# Fitting a nanobody to a thioredoxin surface

An exposed tryptophan, a stretch of open backbone and a cluster of acidic side chains each ask something different of a binder: nonpolar cover, well-aligned hydrogen bonds and compatible charge. This site on thioredoxin-2 isoform X1 from Eurytemora carolleeae presents all three. Every structure and every effect on binding described here comes from computation, not from experiment.

Target sequence: MYGRIRQVRSIFDFESELSMSGSSLIVVHFFARWSGPSQMIKTELERLASHHPDTVFVEVDVDGCERIAERYEISTLPSFLLIQNHKVITTLTGCDLFGLSEQITRNK

Starting nanobody: QVQLVESGGGLVQPGGSLRLSCAASGFTFSDYTMGWFRQDPGKEREFVAALAAKTGSTAYADSVKGRFTISRDNAKNTLYLQMNNPKPEDTAVYYCARALTKDVDDPFAVFVYWGQGTQVTVSS

Structure prediction before any mutation:
């Protein structure tokens, strides 16, 4: 089984994901390798992604992609953006994957 | 403009101690979560410790827990790293870092402003 979450490694890769997604909902997970809370949710986030095949999941390592974090004013880890049609629909902070799942379902 | 200037590096013997300082200017120091990172040549920068602005909550890399202590003096706009019982594997350039946004009361912040670094060498 492939991981459904693609790691974006540059601002160009990120913009490409936004352009290629059409009207699909995009979930962006901001993390750092050293952040315990970001690592703690990883297995469950992969499971959530597998249950939403029509939603695009990407992740951003903030230590390598500071400009993306700065653009969207991501201040704490983990954080999630929900984006559709190039617009941020909602931002979630922390480890509330139940809340994330509800937001994904609401905005499909 | 944000400036972070590290000092206090040098040569230290295993089992000794060393204190690094980071003088901060160009921003309201007390509003920001601060951190220490380190880097060996040719390797990725490694997290060492972070200290939240308001609560004083800390995070440490497992490799330094119990040996290193992060602290700050807001009156002097200075961040510190106390390095007790250093080991040869702690040899690196140490960088002071500031969080992206103010009033993040969480050591798990996004860090984007960096100093020039100070070399620490632990003799083998």
């Amino acid at each position: 089984m492939y991981g459904r979450i693609r790691q974006v490694r540059s601002i160009f890769d990120f913009e490409s994901e936004l352009s290629m997604s059409g009207s699909s909902l995009i979930v962006v997970h901001f993390f750092a390798r050293w952040s315990g809370p970001s690592q703690m949710i990883k297995t469950e986030l992969e499971r959530l992604a597998s249950h939403h095949p029509d939603t695009v999941f990407v992740e951003v390592d903030v230590d390598g992609c500071e400009r993306i974090a700065e653009r969207y004013e991501i201040s704490t880890l983990p954080s999630f953006l929900l984006i559709q049609n190039h617009k941020v629909i909602t931002t979630l902070t922390g480890c509330d994957l139940f809340g994330l799942s509800e937001q994904i379902t609401r905005n499909k | 403009q944000v400036q972070l200037v590290e000092s206090g590096g040098g040569l230290v013997q295993p089992g000794g101690s060393l204190r690094l300082s980071c003088a901060a200017s160009g921003f309201t120091f007390s509003d920001y979560t601060m951190g220490w990172f380190r880097q060996d040549p040719g390797k990725e920068r490694e997290f060492v410790a972070a200290l939240a602005a308001k609560t004083g909550s800390t995070a440490y890399a497992d490799s330094v827990k119990g040996r290193f202590t992060i602290s700050r003096d807001n009156a002097k706009n200075t961040l510190y790293l106390q390095m007790n019982n250093p080991k040869p594997e702690d040899t690196a350039v140490y960088y002071c870092a500031r969080a992206l946004t103010k009033d993040v009361d969480d050591p798990f912040a996004v860090f984007v402003y960096w100093g020039q670094g100070t070399q620490v060498t632990v003799s083998s």

Residues are numbered sequentially along each chain, not by an antibody scheme. The nanobody's framework residues Phe37 and Phe47 meet target Trp34, as do Phe108 and Phe111 of its third binding loop, CDR3. In that loop, Phe108 and Val110 form backbone hydrogen bonds with target Leu77 and Ser75, respectively, while Leu100 rests against target Glu70 and Thr101 against target Ser75. Framework Trp114 donates a hydrogen bond to target Glu66.

Each design mutates the best nanobody so far, called the parent, and is compared with it.

## Phe108 to Asn

With Phe108 to Asn, predicted binding to the target rises sharply. The phenyl ring in CDR3 lies against target Trp34, Ser35 and Pro37. Asparagine gives up that packing but keeps the backbone hydrogen bond to target Leu77, and binder Asp106 and Val110 gain contact with target Thr76. A smaller, polar residue may let the loop settle more closely along the target. This design becomes the parent.

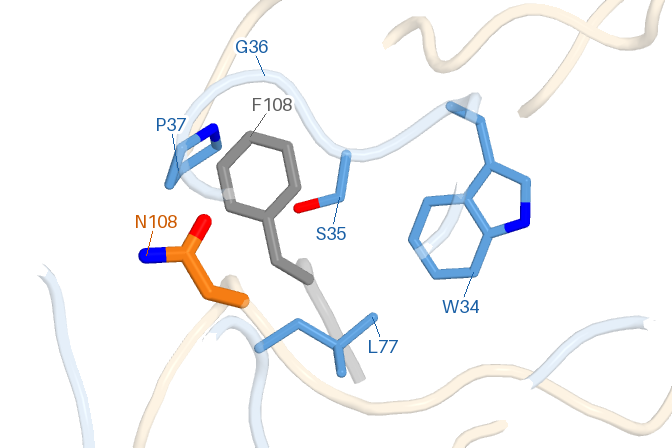
Phe108 to Asn, with the old side chain gray, the new one orange, and target Trp34, Ser35, Gly36, Pro37 and Leu77 blue. Each close-up shows one of several predicted models, with close polar atoms joined by dashes; the text follows the consensus of the predictions, so the two can differ.

## Ala109 to Pro

For Ala109 to Pro, the computed binding outlook is strongly negative. This CDR3 alanine only grazes target Trp34, Ser75 and Thr76, but it sits between the two residues that bond to the target's backbone. The proline variant has no reliable bound structure, perhaps because the loop cannot accommodate the ring there. Alanine stays.

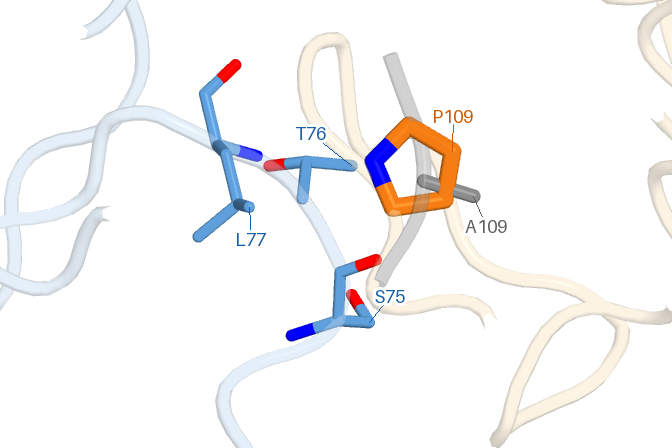
Ala109 to Pro, laid onto the parent's pose beside target Ser75, Thr76 and Leu77.

## Val104 to Ala

In predicted binding, the Val104 to Ala variant is severely impaired. Valine, also in CDR3, brushes target Ser75 and Thr76, and alanine keeps only the light touch on Ser75. So small a change in contacts does not explain so large a loss. The parent is kept.

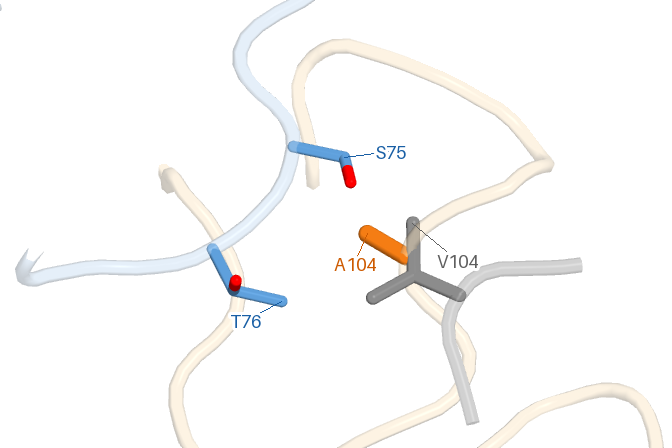
Val104 to Ala, with target Ser75 and Thr76.

## Leu100 to Met

With Leu100 to Met, modelled binding holds steady. Leucine contacts target Glu70, and the longer, flexible methionine also reaches Glu73 and Ile74. Binder Arg45 gains a salt bridge to target Glu66, and binder Asn108 a hydrogen bond to target Ser35. Meanwhile, target Thr76 trades its contacts with binder Asp106 and Val110 for contact with Val104. Gains and losses may cancel, and the mutation is not carried forward.

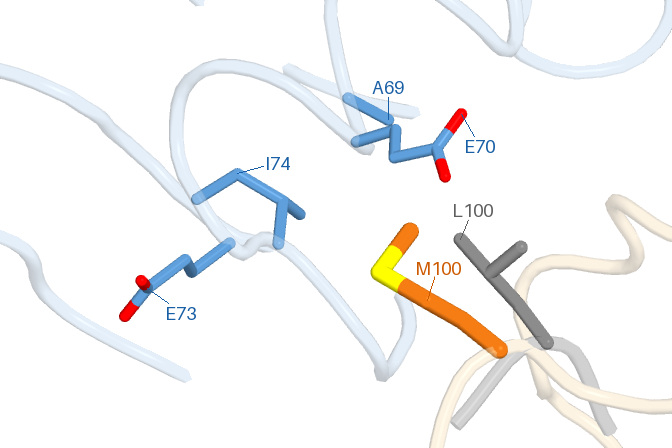
Leu100 to Met, with target Ala69, Glu70, Glu73 and Ile74.

## Val112 to Ala

The predicted binding outlook for Val112 to Ala is neutral. This valine, near the end of CDR3, makes only glancing contact with target Glu66, and alanine has no consistent contact. The larger side chain appears to contribute little, though the parent retains it.

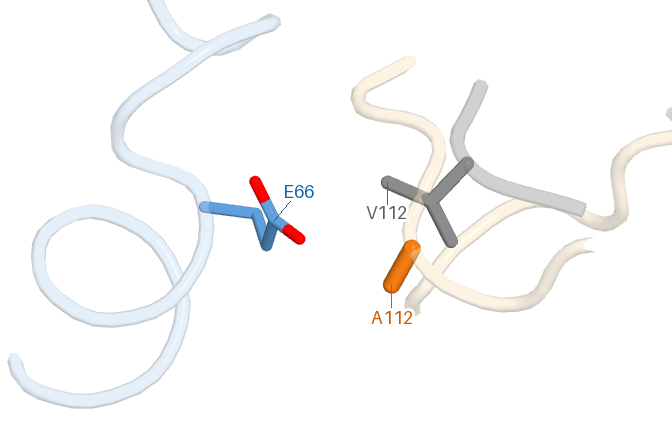
Val112 to Ala, with target Glu66.

## Val104 to Thr

In computed binding, the Val104 to Thr variant is essentially unchanged. Threonine has valine's branched shape, with a hydroxyl in place of a methyl, and it skims the same target residues, Ser75 and Thr76. Binder Val112 gains contact with target Glu66. Preserved shape may be why this parent tolerates threonine but not alanine. Valine stays.

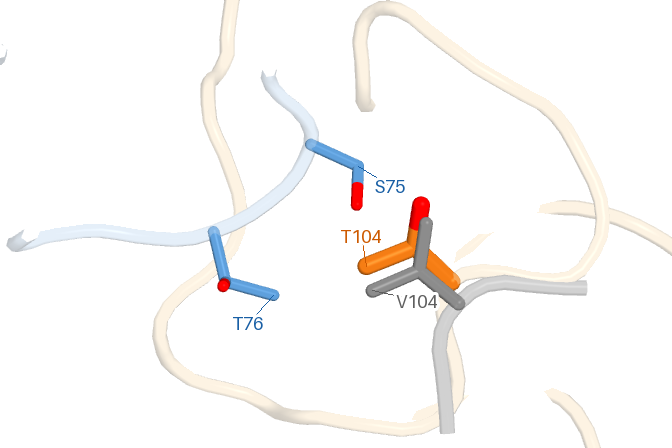
Val104 to Thr, with target Ser75 and Thr76.

## Val110 to Tyr

With Val110 to Tyr, predicted binding drops steeply. This CDR3 valine nestles among target Val62, Ile74, Ser75, Thr76 and Leu77 while its backbone bonds to Ser75. The tyrosine variant cannot be placed on the target with confidence. Its ring is probably too large for this mostly nonpolar niche, and the mutation is dropped.

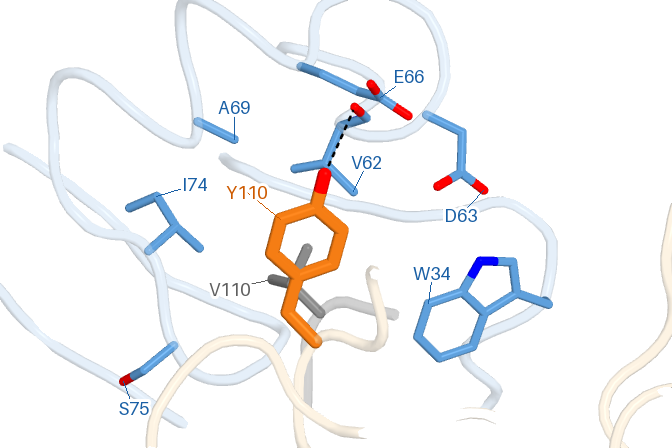
Val110 to Tyr, with target residues including Trp34, Val62, Ile74 and Ser75.

## Ala109 to Gln

For Ala109 to Gln, the modelled binding outlook is strongly negative. Alanine's light contacts with target Trp34, Ser75 and Thr76 give way to an uncertain binding mode. Glutamine is flexible where proline is rigid, so their shared result suggests a lack of room. The parent stands.

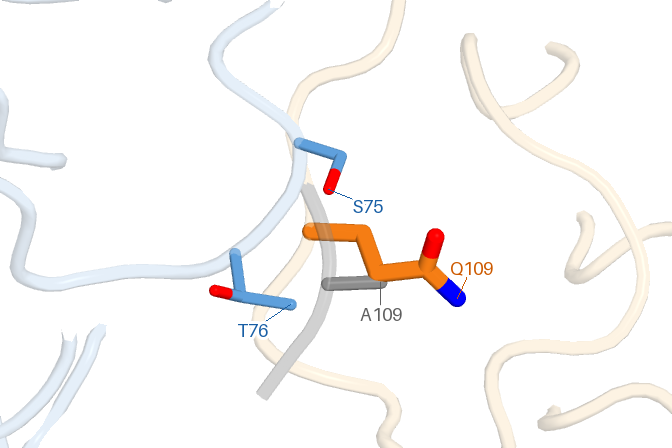
Ala109 to Gln, with target Ser75 and Thr76.

## Leu100 to Arg

The Leu100 to Arg variant is improved in predicted binding. Where leucine presses against target Glu70, arginine only lightly meets Ala69, Glu70 and Ile74. Binder Thr101 also regains the contact with target Ser75 seen in the starting design. A positive charge plausibly suits this acidic patch, although this structure shows no salt bridge from the arginine. The design, carrying Asn108 and Arg100, becomes the parent.

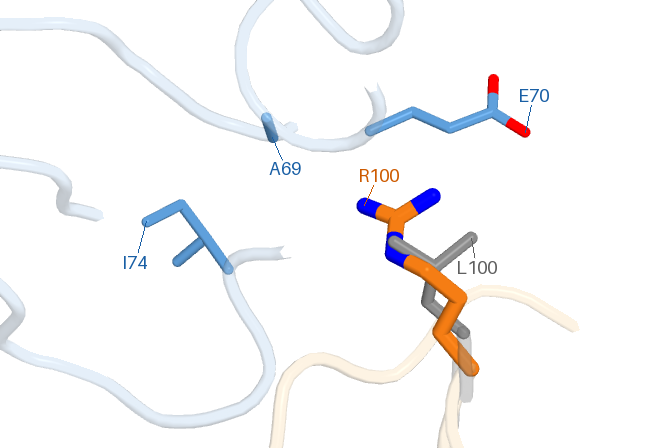
Leu100 to Arg, with target Ala69, Glu70 and Ile74.

## Val104 to Tyr

With Val104 to Tyr, computed binding drops. Tyrosine loses valine's slight contact with target Ser75 and Thr76. Binder Arg45 and Arg100 gain salt bridges to target Glu66 and Glu70, and Arg100 also reaches target Glu73. However, binder Phe37, Glu44 and Asp106 lose their packing against target Trp34, Arg33 and Thr76, respectively. The nanobody seems to shift, at a cost the new charge pairs do not repay. Valine stays.

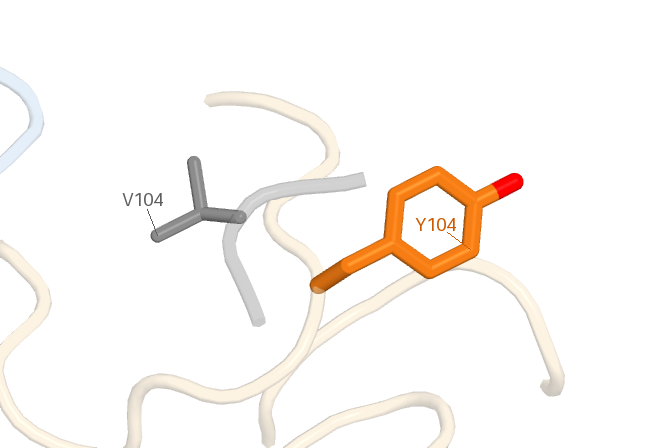
Val104 to Tyr, with the parent laid onto the new pose and no target residue close enough to draw.

## Ala109 to Phe

The predicted binding outlook for Ala109 to Phe is strongly negative. A large ring replaces the methyl that grazes target Trp34, Ser75 and Thr76, and no dependable complex emerges. Rigid, polar and aromatic replacements all fare badly, which suggests that small size matters here. The mutation is discarded.

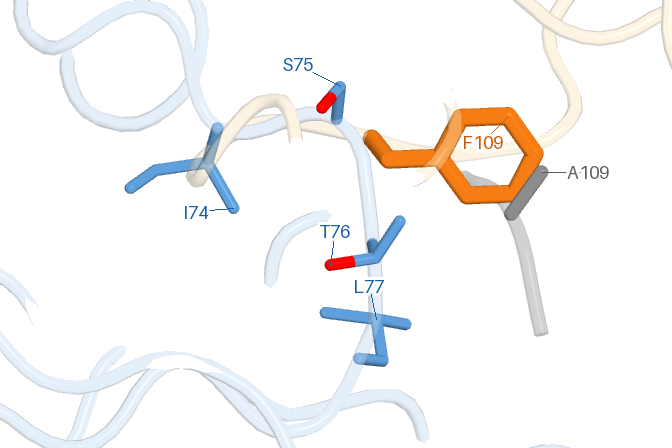
Ala109 to Phe, laid onto the parent's pose beside target Ile74, Ser75, Thr76 and Leu77.

## Asn108 to Val

In modelled binding, the Asn108 to Val variant is severely impaired. Asparagine holds target Leu77 through a backbone hydrogen bond, whereas valine leaves the nanobody's placement uncertain. Removing phenylalanine's bulk is therefore not enough. Valine branches next to the backbone, unlike either earlier residue, and may resist the conformation this loop needs. Asparagine stays.

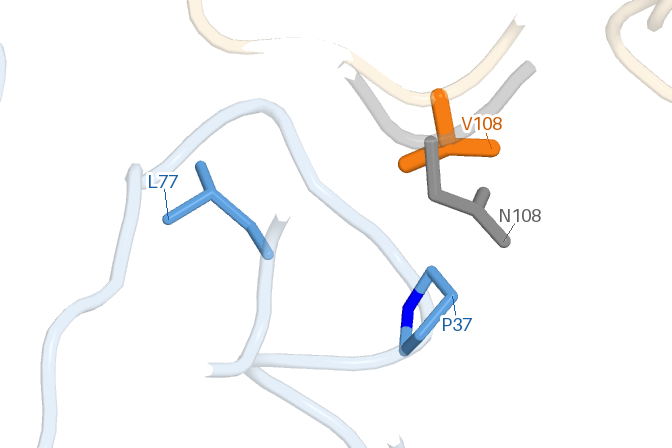
Asn108 to Val, with target Pro37 and Leu77.

## Asp106 to Gln

With Asp106 to Gln, predicted binding falls. This CDR3 aspartate sits against target Thr76, while the longer, neutral glutamine only brushes Thr76 and Leu77. Binder Val104 moves against target Ser75 and Thr76, and binder Arg45 forms a salt bridge with target Glu66. In exchange, binder Phe37, Glu44 and Thr101 lose their packing against target Trp34, Arg33 and Ser75. Aspartate's length or charge may help seat the loop, and it is retained.

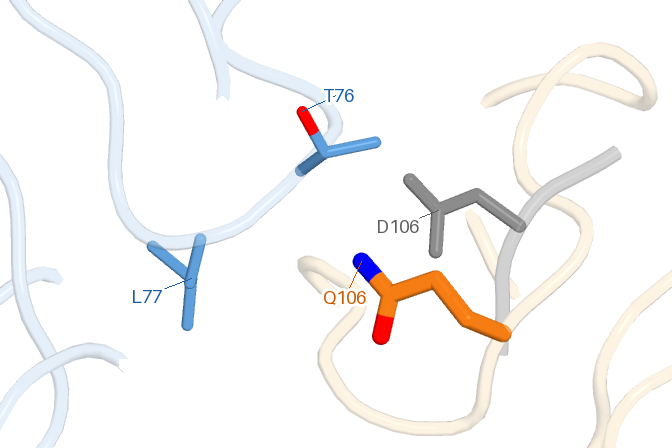
Asp106 to Gln, with target Thr76 and Leu77.

## Val104 to Thr alongside Arg100

For Val104 to Thr in the parent carrying Arg100, the computed binding outlook is negative. Both side chains lightly touch target Ser75 and Thr76, so the contacts offer no explanation. The same mutation is neutral alongside Leu100, a reminder that tolerance need not transfer between parents. Valine again stays.

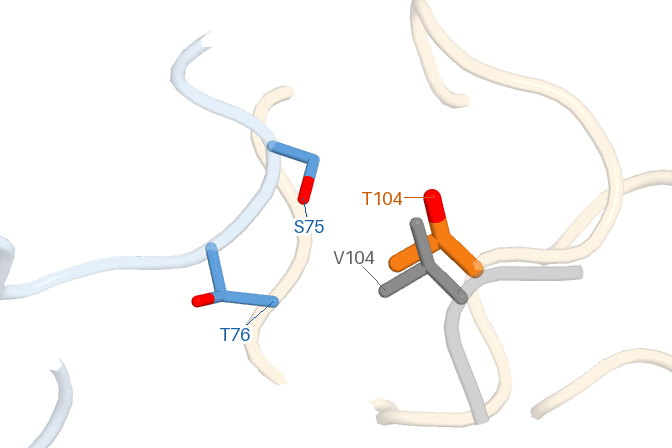
Val104 to Thr, beside target Ser75 and Thr76.

## Ala52 to Leu

The Ala52 to Leu variant is improved in predicted binding. Position 52 lies in the second binding loop, CDR2, and neither side chain makes lasting contact with the target. Elsewhere, binder Trp114 gains packing against target Trp34. The benefit is presumably indirect, perhaps through leucine filling space within the nanobody. This design becomes the parent.

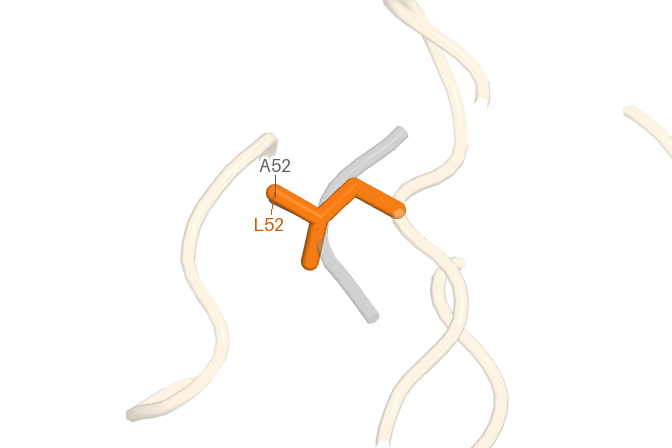
Ala52 to Leu, with no target residue close enough to draw.

## Thr101 to Phe

With Thr101 to Phe, modelled binding holds steady. The ring keeps this CDR3 position's contact with target Ser75 and extends to Glu73, while binder Val104 settles against the same serine. Laying a nonpolar ring over polar residues may offer little net benefit. The parent is kept.

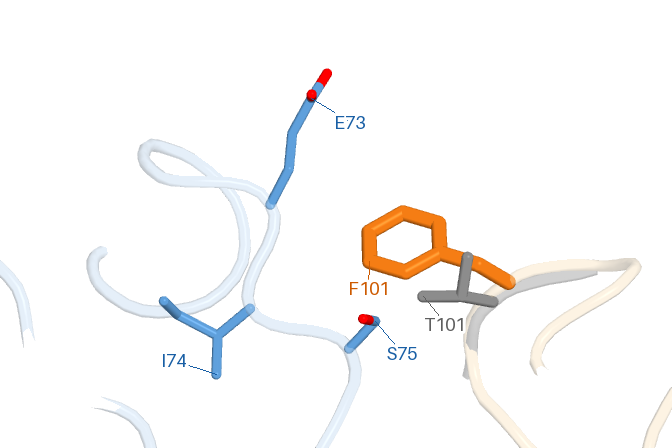
Thr101 to Phe, with target Glu73, Ile74 and Ser75.

## The resulting nanobody

The best design combines Phe108 to Asn, Leu100 to Arg and Ala52 to Leu. It is predicted to bind far better than the starting nanobody, and its interface is modelled with confidence.

Final sequence: QVQLVESGGGLVQPGGSLRLSCAASGFTFSDYTMGWFRQDPGKEREFVAALLAKTGSTAYADSVKGRFTISRDNAKNTLYLQMNNPKPEDTAVYYCARARTKDVDDPNAVFVYWGQGTQVTVSS

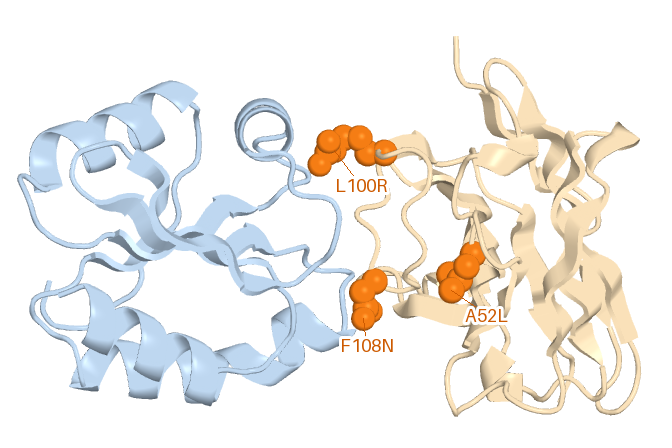
The whole final complex, with the target pale blue, the binder pale orange, and binder Leu52, Arg100 and Asn108 as orange spheres.

## What this target wants from a binder

The predictions favor aromatic cover for target Trp34, supplied by binder Phe37, Phe111 and Trp114, with a salt bridge nearby between binder Glu44 and target Arg33. They also favor a compact CDR3 segment that pairs with the target's backbone. Binder Asn108 bonds to target Leu77, Ala109 stays small, and Val110 bonds to target Ser75 while filling the niche beside Val62 and Ile74.

Around this core, the preferred binder residues are aspartate at 106, against target Thr76, and valine at 104. Arginine suits position 100, where in the final complex it donates a hydrogen bond to the backbone of target Ile74. Leucine at 52 appears to help indirectly, while positions 101 and 112 tolerate the replacements tried.

The predictions argue against larger side chains at binder positions 109 and 110, valine or phenylalanine at 108, glutamine at 106, and shrinking or enlarging Val104. They also discourage pursuing extra salt bridges at the expense of packing against target Trp34 and Thr76.